The problem at this site is to cover a greasy surface while accommodating the charges around it. The target, an Hpt domain-containing protein from a Bacteroidota bacterium, presents helices bearing aromatic and aliphatic side chains, interspersed with acidic and basic ones. The binder is a nanobody of 116 residues.

Target sequence: MSLPRKSRKGYYDLKYVLQVAGTDEGFVLEMVKYFVQNTPVVLQRLKKYCREENWNDLAAEAHKFAPGLSFLGITVLEEKIRRVEDCATEGARHESLPRLVEEIDKTGNEVVNVLKQDFSLE

Starting nanobody: QVQLVESGGGLVQPGGRLRLSCAASGFLSDFAAVQWYRQSPGTERELVAAIFFFIDRTDYGDSVKGRFTISRDNAKTTVYLEMNSLKPEDTATYYCSAFRSGKTYWGRGTQVTVSS

This is the structural model for those sequences.
Amino acid sequence: MSLPRKSRKGYYDLKYVLQVAGTDEGFVLEMVKYFVQNTPVVLQRLKKYCREENWNDLAAEAHKFAPGLSFLGITVLEEKIRRVEDCATEGARHESLPRLVEEIDKTGNEVVNVLKQDFSLE
Amino acid sequence: QVQLVESGGGLVQPGGRLRLSCAASGFLSDFAAVQWYRQSPGTERELVAAIFFFIDRTDYGDSVKGRFTISRDNAKTTVYLEMNSLKPEDTATYYCSAFRSGKTYWGRGTQVTVSS
Repeated sequence: MSLPRKSRKGYYDLKYVLQVAGTDEGFVLEMVKYFVQNTPVVLQRLKKYCREENWNDLAAEAHKFAPGLSFLGITVLEEKIRRVEDCATEGARHESLPRLVEEIDKTGNEVVNVLKQDFSLE
Repeated sequence: QVQLVESGGGLVQPGGRLRLSCAASGFLSDFAAVQWYRQSPGTERELVAAIFFFIDRTDYGDSVKGRFTISRDNAKTTVYLEMNSLKPEDTATYYCSAFRSGKTYWGRGTQVTVSS
């Protein structure tokens, strides 16, 4: 049984991962597991840095998080995280950042849950 | 726009070594991964090595494991392929490839020829 490639609503799309990994389903699963395990920690840090108005660390965390989102085709988060990085880097407008981080937290947890379900993780 | 430029190819005797470079525009941290592929005339393009930046992992094709090493220098925005114990079968055009923001980018390639 082949691994899921794509979810509804842009929660993930493994097109690029499969192009690189070929038939190595173990590698794909390893990357999904890493994302599922790492994302809650990232979301906690984003919320913390935003509350602290620590714009430098917020921008750095967002920058670090974005490439993996792109690789796993998690477009719903990638667009938002890029906006967070941009805003934090420019000395962001306060009203946009708290809302963006809240949206990322909500959507990030939804993506993690969908990946756990689709890949039978836990 | 992403630009990838390979260099370091050339003619070498069996048992020799070469180091290929893939110079990238921007920062390496902007990419999810960088790969080296190779292709000989009449064959399909073959993955040689990959370095993944967001999970700090490298992978190698079976035919090059133990002989080739992929690495990076963030300050120079460059990914390397150290090729040791070269064989005539390693003769190919070597391409650097990178993925950023839903798009795959390719260099123009550098020729490696392993011959007596």

All structures and binding outcomes here are computed, not measured. Residues are numbered sequentially along each chain, not by an antibody scheme. Each round mutates the parent, meaning the best design so far.

## Round 1: S29K/F99S

In the binder's CDR1, Ser29 hydrogen-bonds to the target's His63, while Phe99 in CDR3 rests against the target's Tyr16, Ser70 and Phe71. For the S29K/F99S variant, predicted affinity declines sharply. No reliable bound arrangement emerges. Losing the aromatic ring is a plausible cause, but the two mutations cannot be separated.

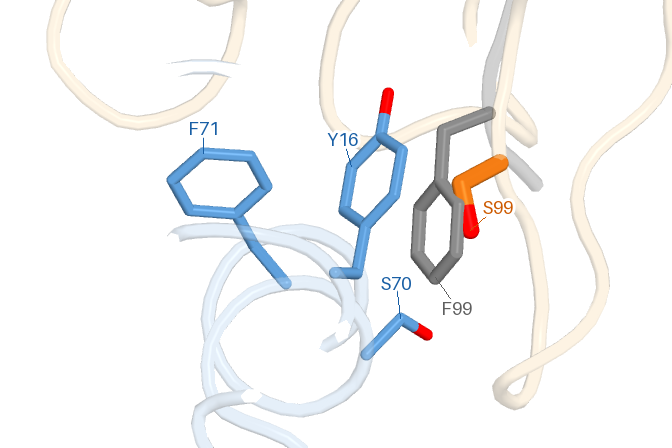
F99S near the target's Tyr16, Ser70 and Phe71, with the old side chain gray, the new one orange and target residues blue. These views use one predicted model apiece and draw its polar contacts as dashes; the text follows the consensus of the predictions, so the two can differ.

## Round 2: I55T

The binder's Ile55, in CDR2, lies against the target's Met31 and Tyr34. The I55T variant is expected to bind more weakly than the parent. Its placement is uncertain, but a smaller, more polar side chain probably suits these hydrophobic neighbors less well.

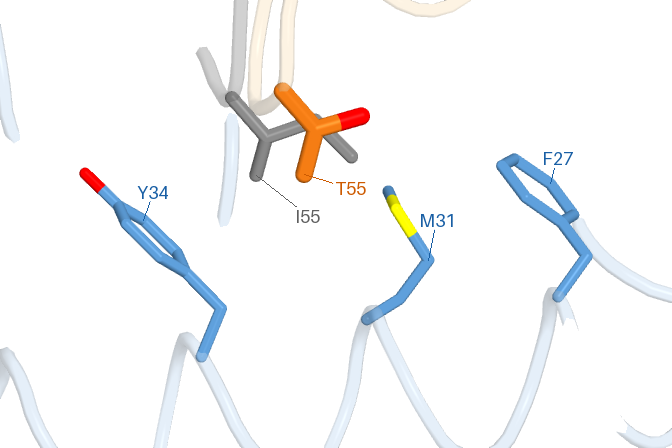
I55T beside the target's Phe27, Met31 and Tyr34.

## Round 3: S29Y/F54G/R57N/F99L

Alongside Ser29 and Phe99, two CDR2 residues change. Phe54 contacts the target's Met31, Gly68 and Phe71, and its backbone hydrogen-bonds to Tyr34. Arg57 touches the target's Phe27 and forms a salt bridge with Glu30. This combination is predicted to weaken binding greatly. The model cannot place it with confidence, perhaps because two rings and a charge pair disappear together.

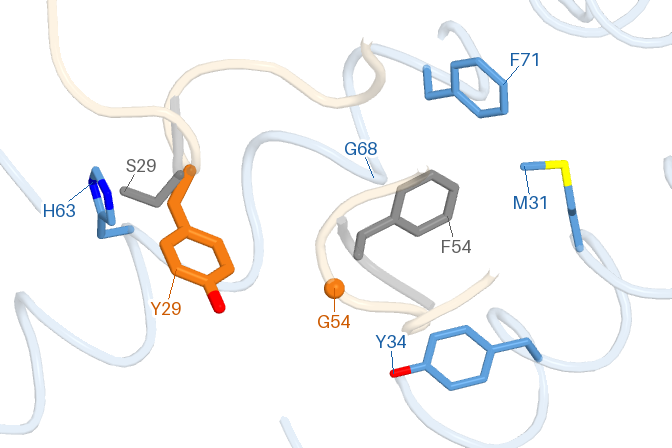
F54G and S29Y, laid onto the parent's pose, with the target's Met31, Tyr34, His63, Gly68 and Phe71.

## Round 4: S29N/F99V

The binder's Ser29, partner of the target's His63, becomes asparagine, and Phe99, beside the target's Tyr16 and Phe71, becomes valine. With the parent as baseline, S29N/F99V lowers predicted affinity. The binding geometry is unresolved. Valine is hydrophobic but may be too short to replace the ring, and Asn29 may also contribute.

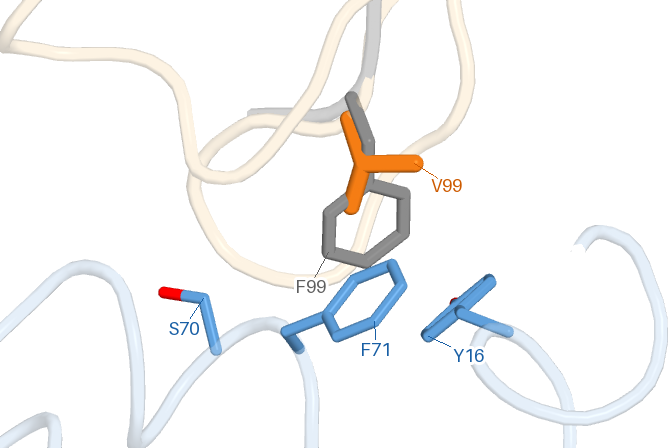
F99V near the target's Tyr16, Ser70 and Phe71.

## Round 5: F54Y/A98E

F54Y adds a hydroxyl to the binder ring next to the target's Met31, Gly68 and Phe71. A98E changes a CDR3 residue with no stable target contact. In the model, the pair seems to hurt binding. No dependable pose results, so it is unclear whether the hydroxyl, the new charge or both are responsible.

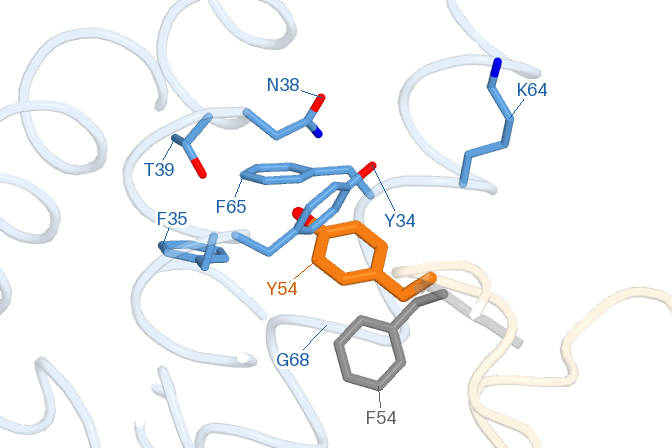
F54Y among target residues including Tyr34, Phe35, Phe65 and Gly68.

## Round 6: I55W

The binder's Ile55, against the target's Met31 and Tyr34, becomes tryptophan. For this variant, predicted binding improves greatly, and it becomes the parent.

Trp55 keeps both contacts, reaches the target's Phe71 and Leu72, and hydrogen-bonds to the Met31 backbone. The binder's Phe54 gives up its Met31 and Phe71 contacts and its hydrogen bond, meeting the target's Phe65 instead. Together with I55T, this suggests that position 55 rewards a broad hydrophobic surface, with the indole NH adding a polar anchor.

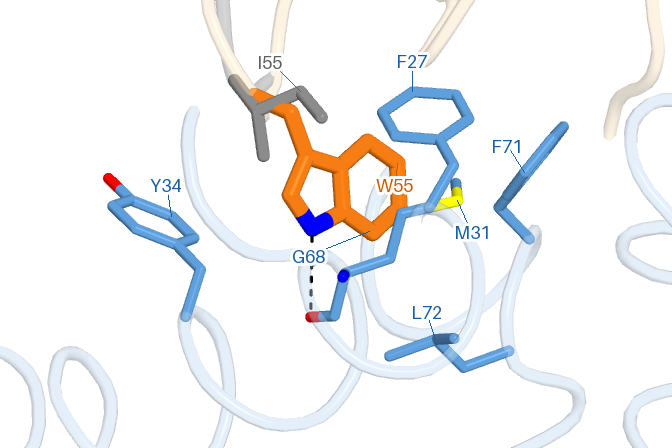
I55W with the target's Met31, Tyr34, Phe71 and Leu72.

## Round 7: F52I/W55I/T58I/G102K

The binder's Phe52, in CDR2, sits among the target's Val20, Phe27, Met31 and Phe71, and Trp55 anchors at Met31. Thr58 has no lasting contact, and Gly102 in CDR3 grazes the target's Ser70. With all four mutated, predicted affinity drops steeply.

Ile52 keeps only the target's Phe27 and Phe71, Ile55 only Met31 and Tyr34, and Ile58 stays uninvolved. Lys102 gains a salt bridge to the target's Glu78, which apparently cannot offset the lost aromatic packing.

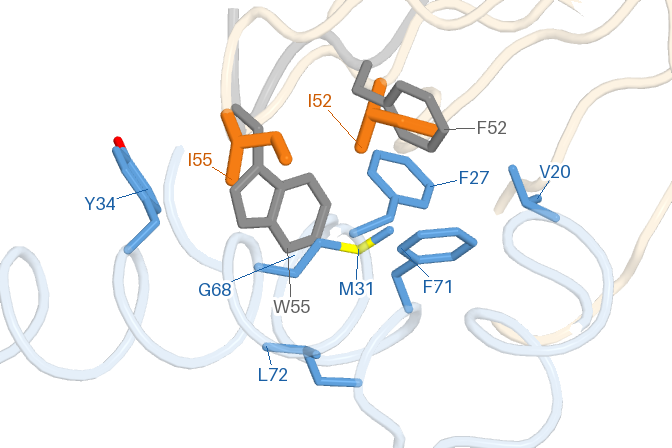
W55I and F52I with the target's Val20, Phe27, Met31, Tyr34 and Phe71.

## Round 8: A33I/G102R

The binder's Ala33, in CDR1, touches the target's Phe71, and Gly102 skims Ser70. The A33I/G102R variant is expected to bind less tightly than the parent.

Ile33 adds contact with the target's Val20, while Arg102 lies along Tyr16 and Thr75 and pairs with Glu78. However, the binder's Gln35 and Ser101 lose hydrogen bonds to the target's Tyr16 and Ser70. The contacts do not clearly explain the net loss.

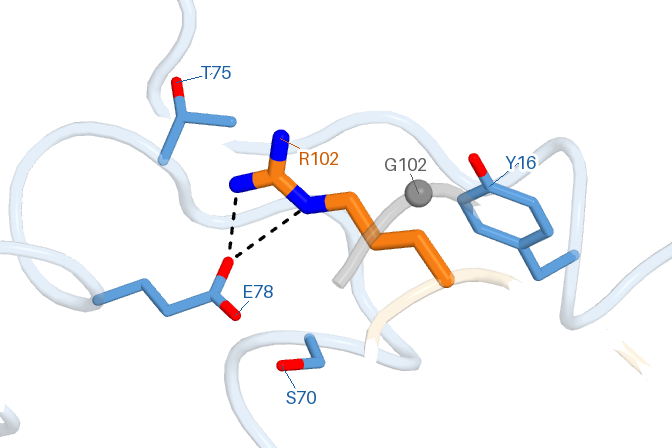
G102R with the target's Tyr16, Ser70, Thr75 and Glu78.

## Round 9: R57H/F99I

The binder's Arg57 touches the target's Phe27 and pairs with Glu30, while Phe99 meets Tyr16, Ser70 and Phe71. R57H/F99I is predicted to weaken binding severely. No trustworthy complex forms in the model. Histidine is shorter than arginine and mostly neutral, and isoleucine lacks a flat ring, so either could be at fault.

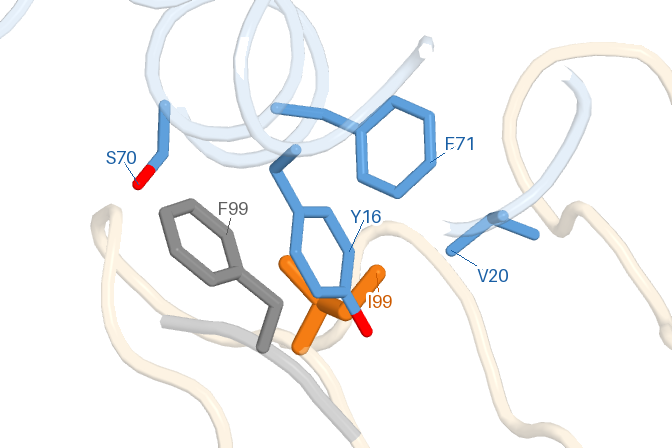
F99I, laid onto the parent's pose, with the target's Tyr16, Val20, Ser70 and Phe71.

## Round 10: A32Y/R57N/S101R/G102Y

The binder's Ala32 fits against the target's Pro67 and Phe71, Arg57 pairs with Glu30, Ser101 hydrogen-bonds to Ser70, Glu78 and Arg82, and Gly102 brushes Ser70. Relative to the parent, these four mutations lower computed affinity substantially. The pose is uncertain. Three small residues become bulky at once, so crowding is possible, as is a cost from removing the salt bridge.

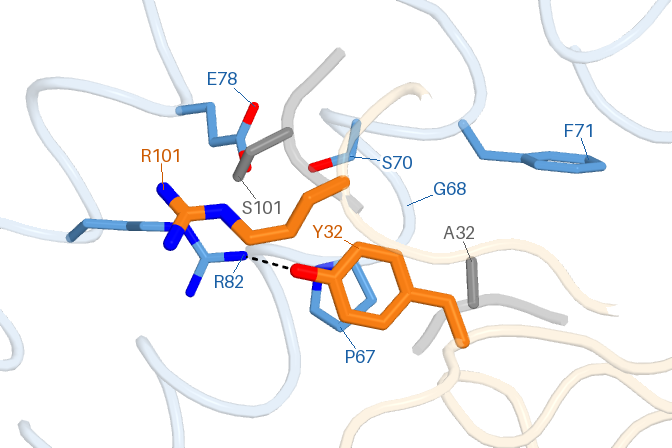
A32Y and S101R near the target's Pro67, Ser70, Phe71, Glu78 and Arg82.

## Round 11: D59W/G102R

The binder's Asp59, in CDR2, sits near a like charge, the target's Asp24, and Gly102 hardly reaches Ser70. In the model, D59W/G102R appears to help binding, and both mutations enter the new parent.

Trp59 hydrogen-bonds to the target's Asp24 and leans on Phe27. Arg102 contacts the target's Tyr16, Ser70 and Thr75 and bridges to Glu78. Because G102R also featured in the loss in round 8, replacing repulsion with packing at position 59 is an attractive explanation, though this round does not isolate it.

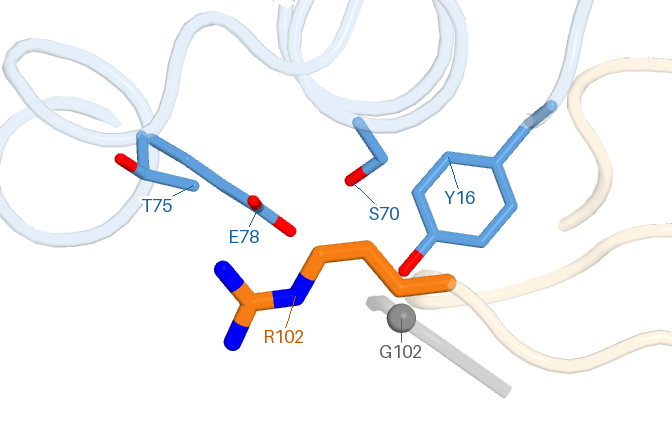
G102R beside the target's Tyr16, Ser70, Thr75 and Glu78.

## Round 12: R57F

In this parent, the binder's Arg57 rests on the target's Phe27. For the R57F variant, modelled binding deteriorates markedly.

Phe57 contacts the target's Tyr34 instead. The binder's Phe54 loses the target's Tyr34 and Phe35, and Trp55 loses its hydrogen bond to Met31. In this setting, the new ring seems to unsettle its neighbors.

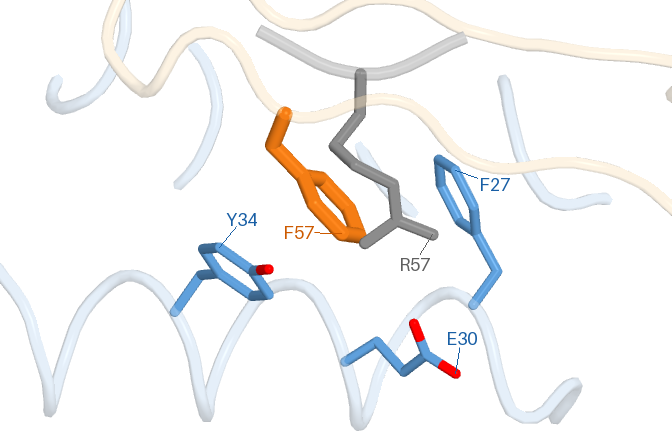
R57F with the target's Phe27, Glu30 and Tyr34.

## Round 13: F54I/F99S/S101D/R102K

The binder's Phe54 now contacts the target's Tyr34, Phe35, Phe65 and Gly68. Phe99 meets the target's Tyr16, Ser70 and Phe71, Ser101 is only loosely engaged, and Arg102 pairs with Glu78. With all four replaced, predicted affinity falls a long way.

Ile54 makes only glancing contacts, Ser99 loses the target's Ser70, and Asp101 adds little. Lys102 keeps the salt bridge but leaves the target's Tyr16 and Thr75. Thinner packing probably accounts for the decline.

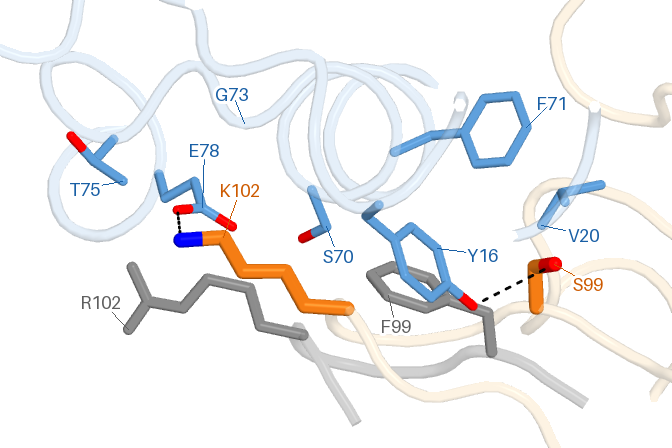
R102K and F99S with the target's Tyr16, Ser70, Phe71, Thr75 and Glu78.

## Round 14: F52V/S101R

The binder's Phe52 spans the target's Val20, Phe27, Met31 and Phe71, while Ser101 lightly touches Ser70, Glu78 and Arg82. The F52V/S101R variant is expected to bind far more weakly than the parent.

Val52 no longer reaches the target's Val20, and Arg101 lies against the similarly charged Arg82. Lost packing and repulsion are both candidate causes.

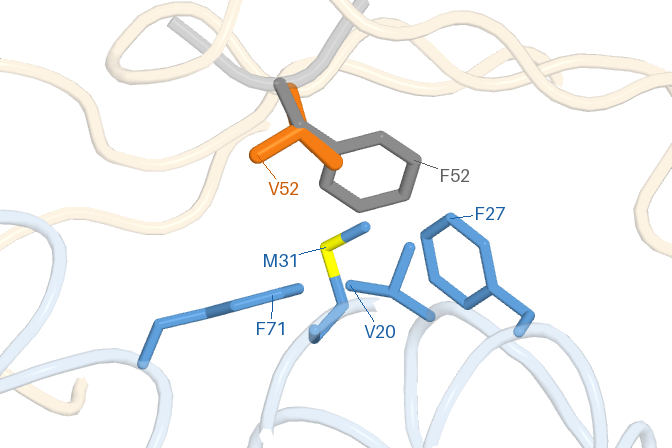
F52V with the target's Val20, Phe27, Met31 and Phe71.

## Round 15: F52V

The binder's Phe52, in the same hydrophobic cluster, is now mutated alone. F52V is predicted to weaken binding greatly.

Val52 retains the target's Phe27 and Met31 but loses Val20 and Phe71. The nanobody shifts, pulling its Ala32 off the target's Pro67 and Phe71. This mutation suffices for a large loss, suggesting that the ring fills space that valine cannot.

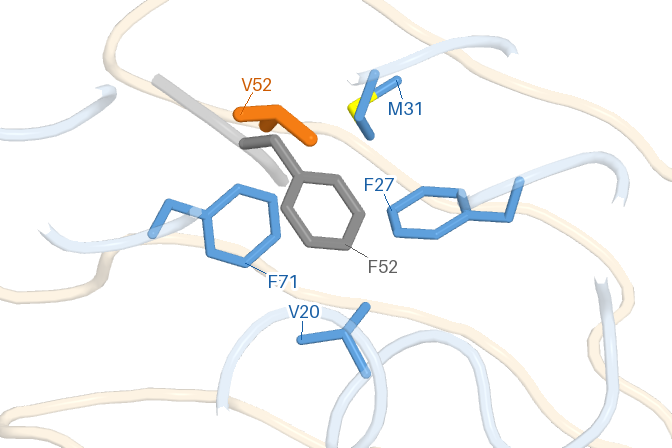
F52V alone among the target's Val20, Phe27, Met31 and Phe71.

## Round 16: F53H/W55F/W59D/R102P

The binder's Phe53 has no persistent contact, whereas Trp55 hydrogen-bonds to the target's Met31, Trp59 to Asp24, and Arg102 pairs with Glu78. Against the parent, this set lowers predicted affinity drastically.

His53 only grazes the target's Pro67. Phe55 keeps some packing but cannot donate a side-chain hydrogen bond, Asp59 scarcely meets the target's Phe27, and Pro102 disengages. The loss likely reflects several anchors weakening together.

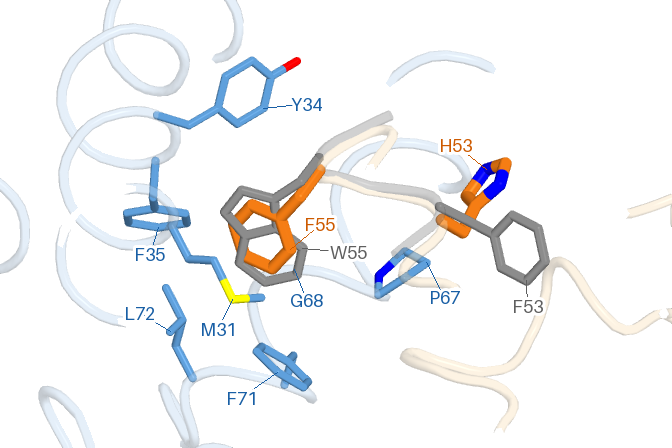
W55F and F53H with the target's Met31, Tyr34, Pro67 and Phe71.

## Round 17: F31E/A33I/R57F/S101R

In CDR1, the binder's Phe31 and Ala33 brush the target's Pro67 and Phe71, respectively. Arg57 lies on the target's Phe27, and Ser101 skims Ser70, Glu78 and Arg82. In the model, the combination seems to strengthen binding, and all four mutations are carried forward.

The nanobody settles differently. Glu31 and Ile33 sit more firmly against the target's Pro67 and Phe71, and Phe57 covers Glu30, Met31 and Tyr34, though Arg101 faces the like charge of Arg82. The binder's framework joins in, with Tyr37 hydrogen-bonding to the target's Val20 backbone. R57F alone was predicted to be very costly, so the gain probably depends on the combination and its altered pose.

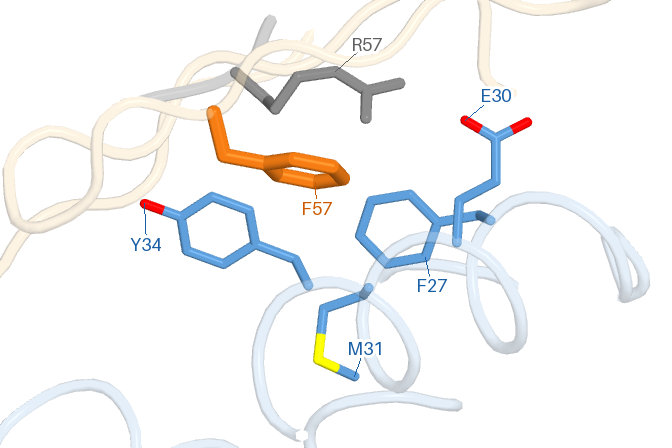
R57F beside the target's Phe27, Glu30, Met31 and Tyr34.

## Round 18: W59D

The binder's Trp59 now covers the target's Asp24, Gly26, Phe27 and Glu30. For the W59D variant, predicted binding deteriorates sharply.

Asp59 keeps only the target's Phe27, and the binder's Phe99 loses the target's Val20. This single mutation supports the reading of round 11: a broad, neutral ring seems to suit this acidic edge much better than a small carboxylate.

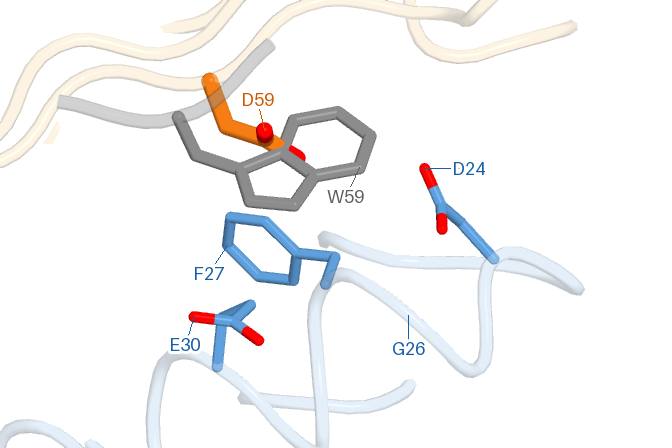
W59D with the target's Asp24, Gly26, Phe27 and Glu30.

## What the target wants

The best design is the round 17 variant, carrying F31E/A33I/I55W/R57F/D59W/S101R/G102R. Its interface is modelled with confidence, and it is predicted to bind far better than the starting nanobody.

Final sequence: QVQLVESGGGLVQPGGRLRLSCAASGFLSDEAIVQWYRQSPGTERELVAAIFFFWDFTWYGDSVKGRFTISRDNAKTTVYLEMNSLKPEDTATYYCSAFRRRKTYWGRGTQVTVSS

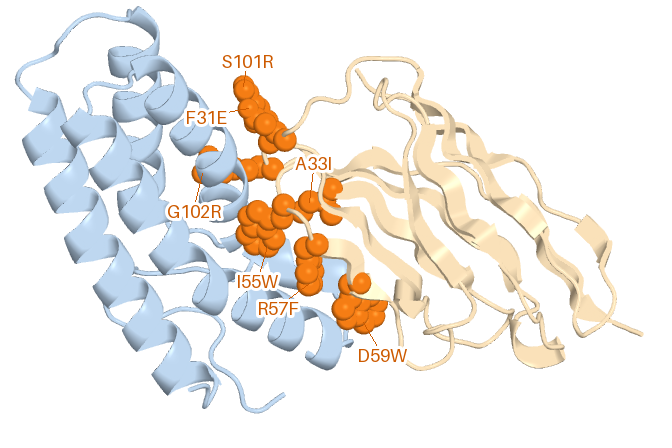
The final complex, with the target pale blue, the binder pale orange and side chains that differ from the start as orange spheres.

The predictions favor large aromatics in CDR2. Single mutations support Phe52 against the target's Phe27, Met31 and Phe71, Trp55 against Met31 and Tyr34, and Trp59 over Asp24, Phe27 and Glu30. The binder's Phe54 and Phe99 also look worth keeping, although their replacements always came with other mutations.

Around this core, the favored design pairs its Arg102 with the target's Glu78 and its framework Lys65 with Glu30, and hydrogen-bonds its Asp30 to the target's His63. Binder residues Glu31, Ile33, Phe57 and Arg101 are supported only as a group.

The predictions argue against shrinking the core rings, placing an acid at position 59, or expecting a salt bridge to make up for lost packing. They also caution against moving a mutation between designs untested, since its effect can depend on its neighbors.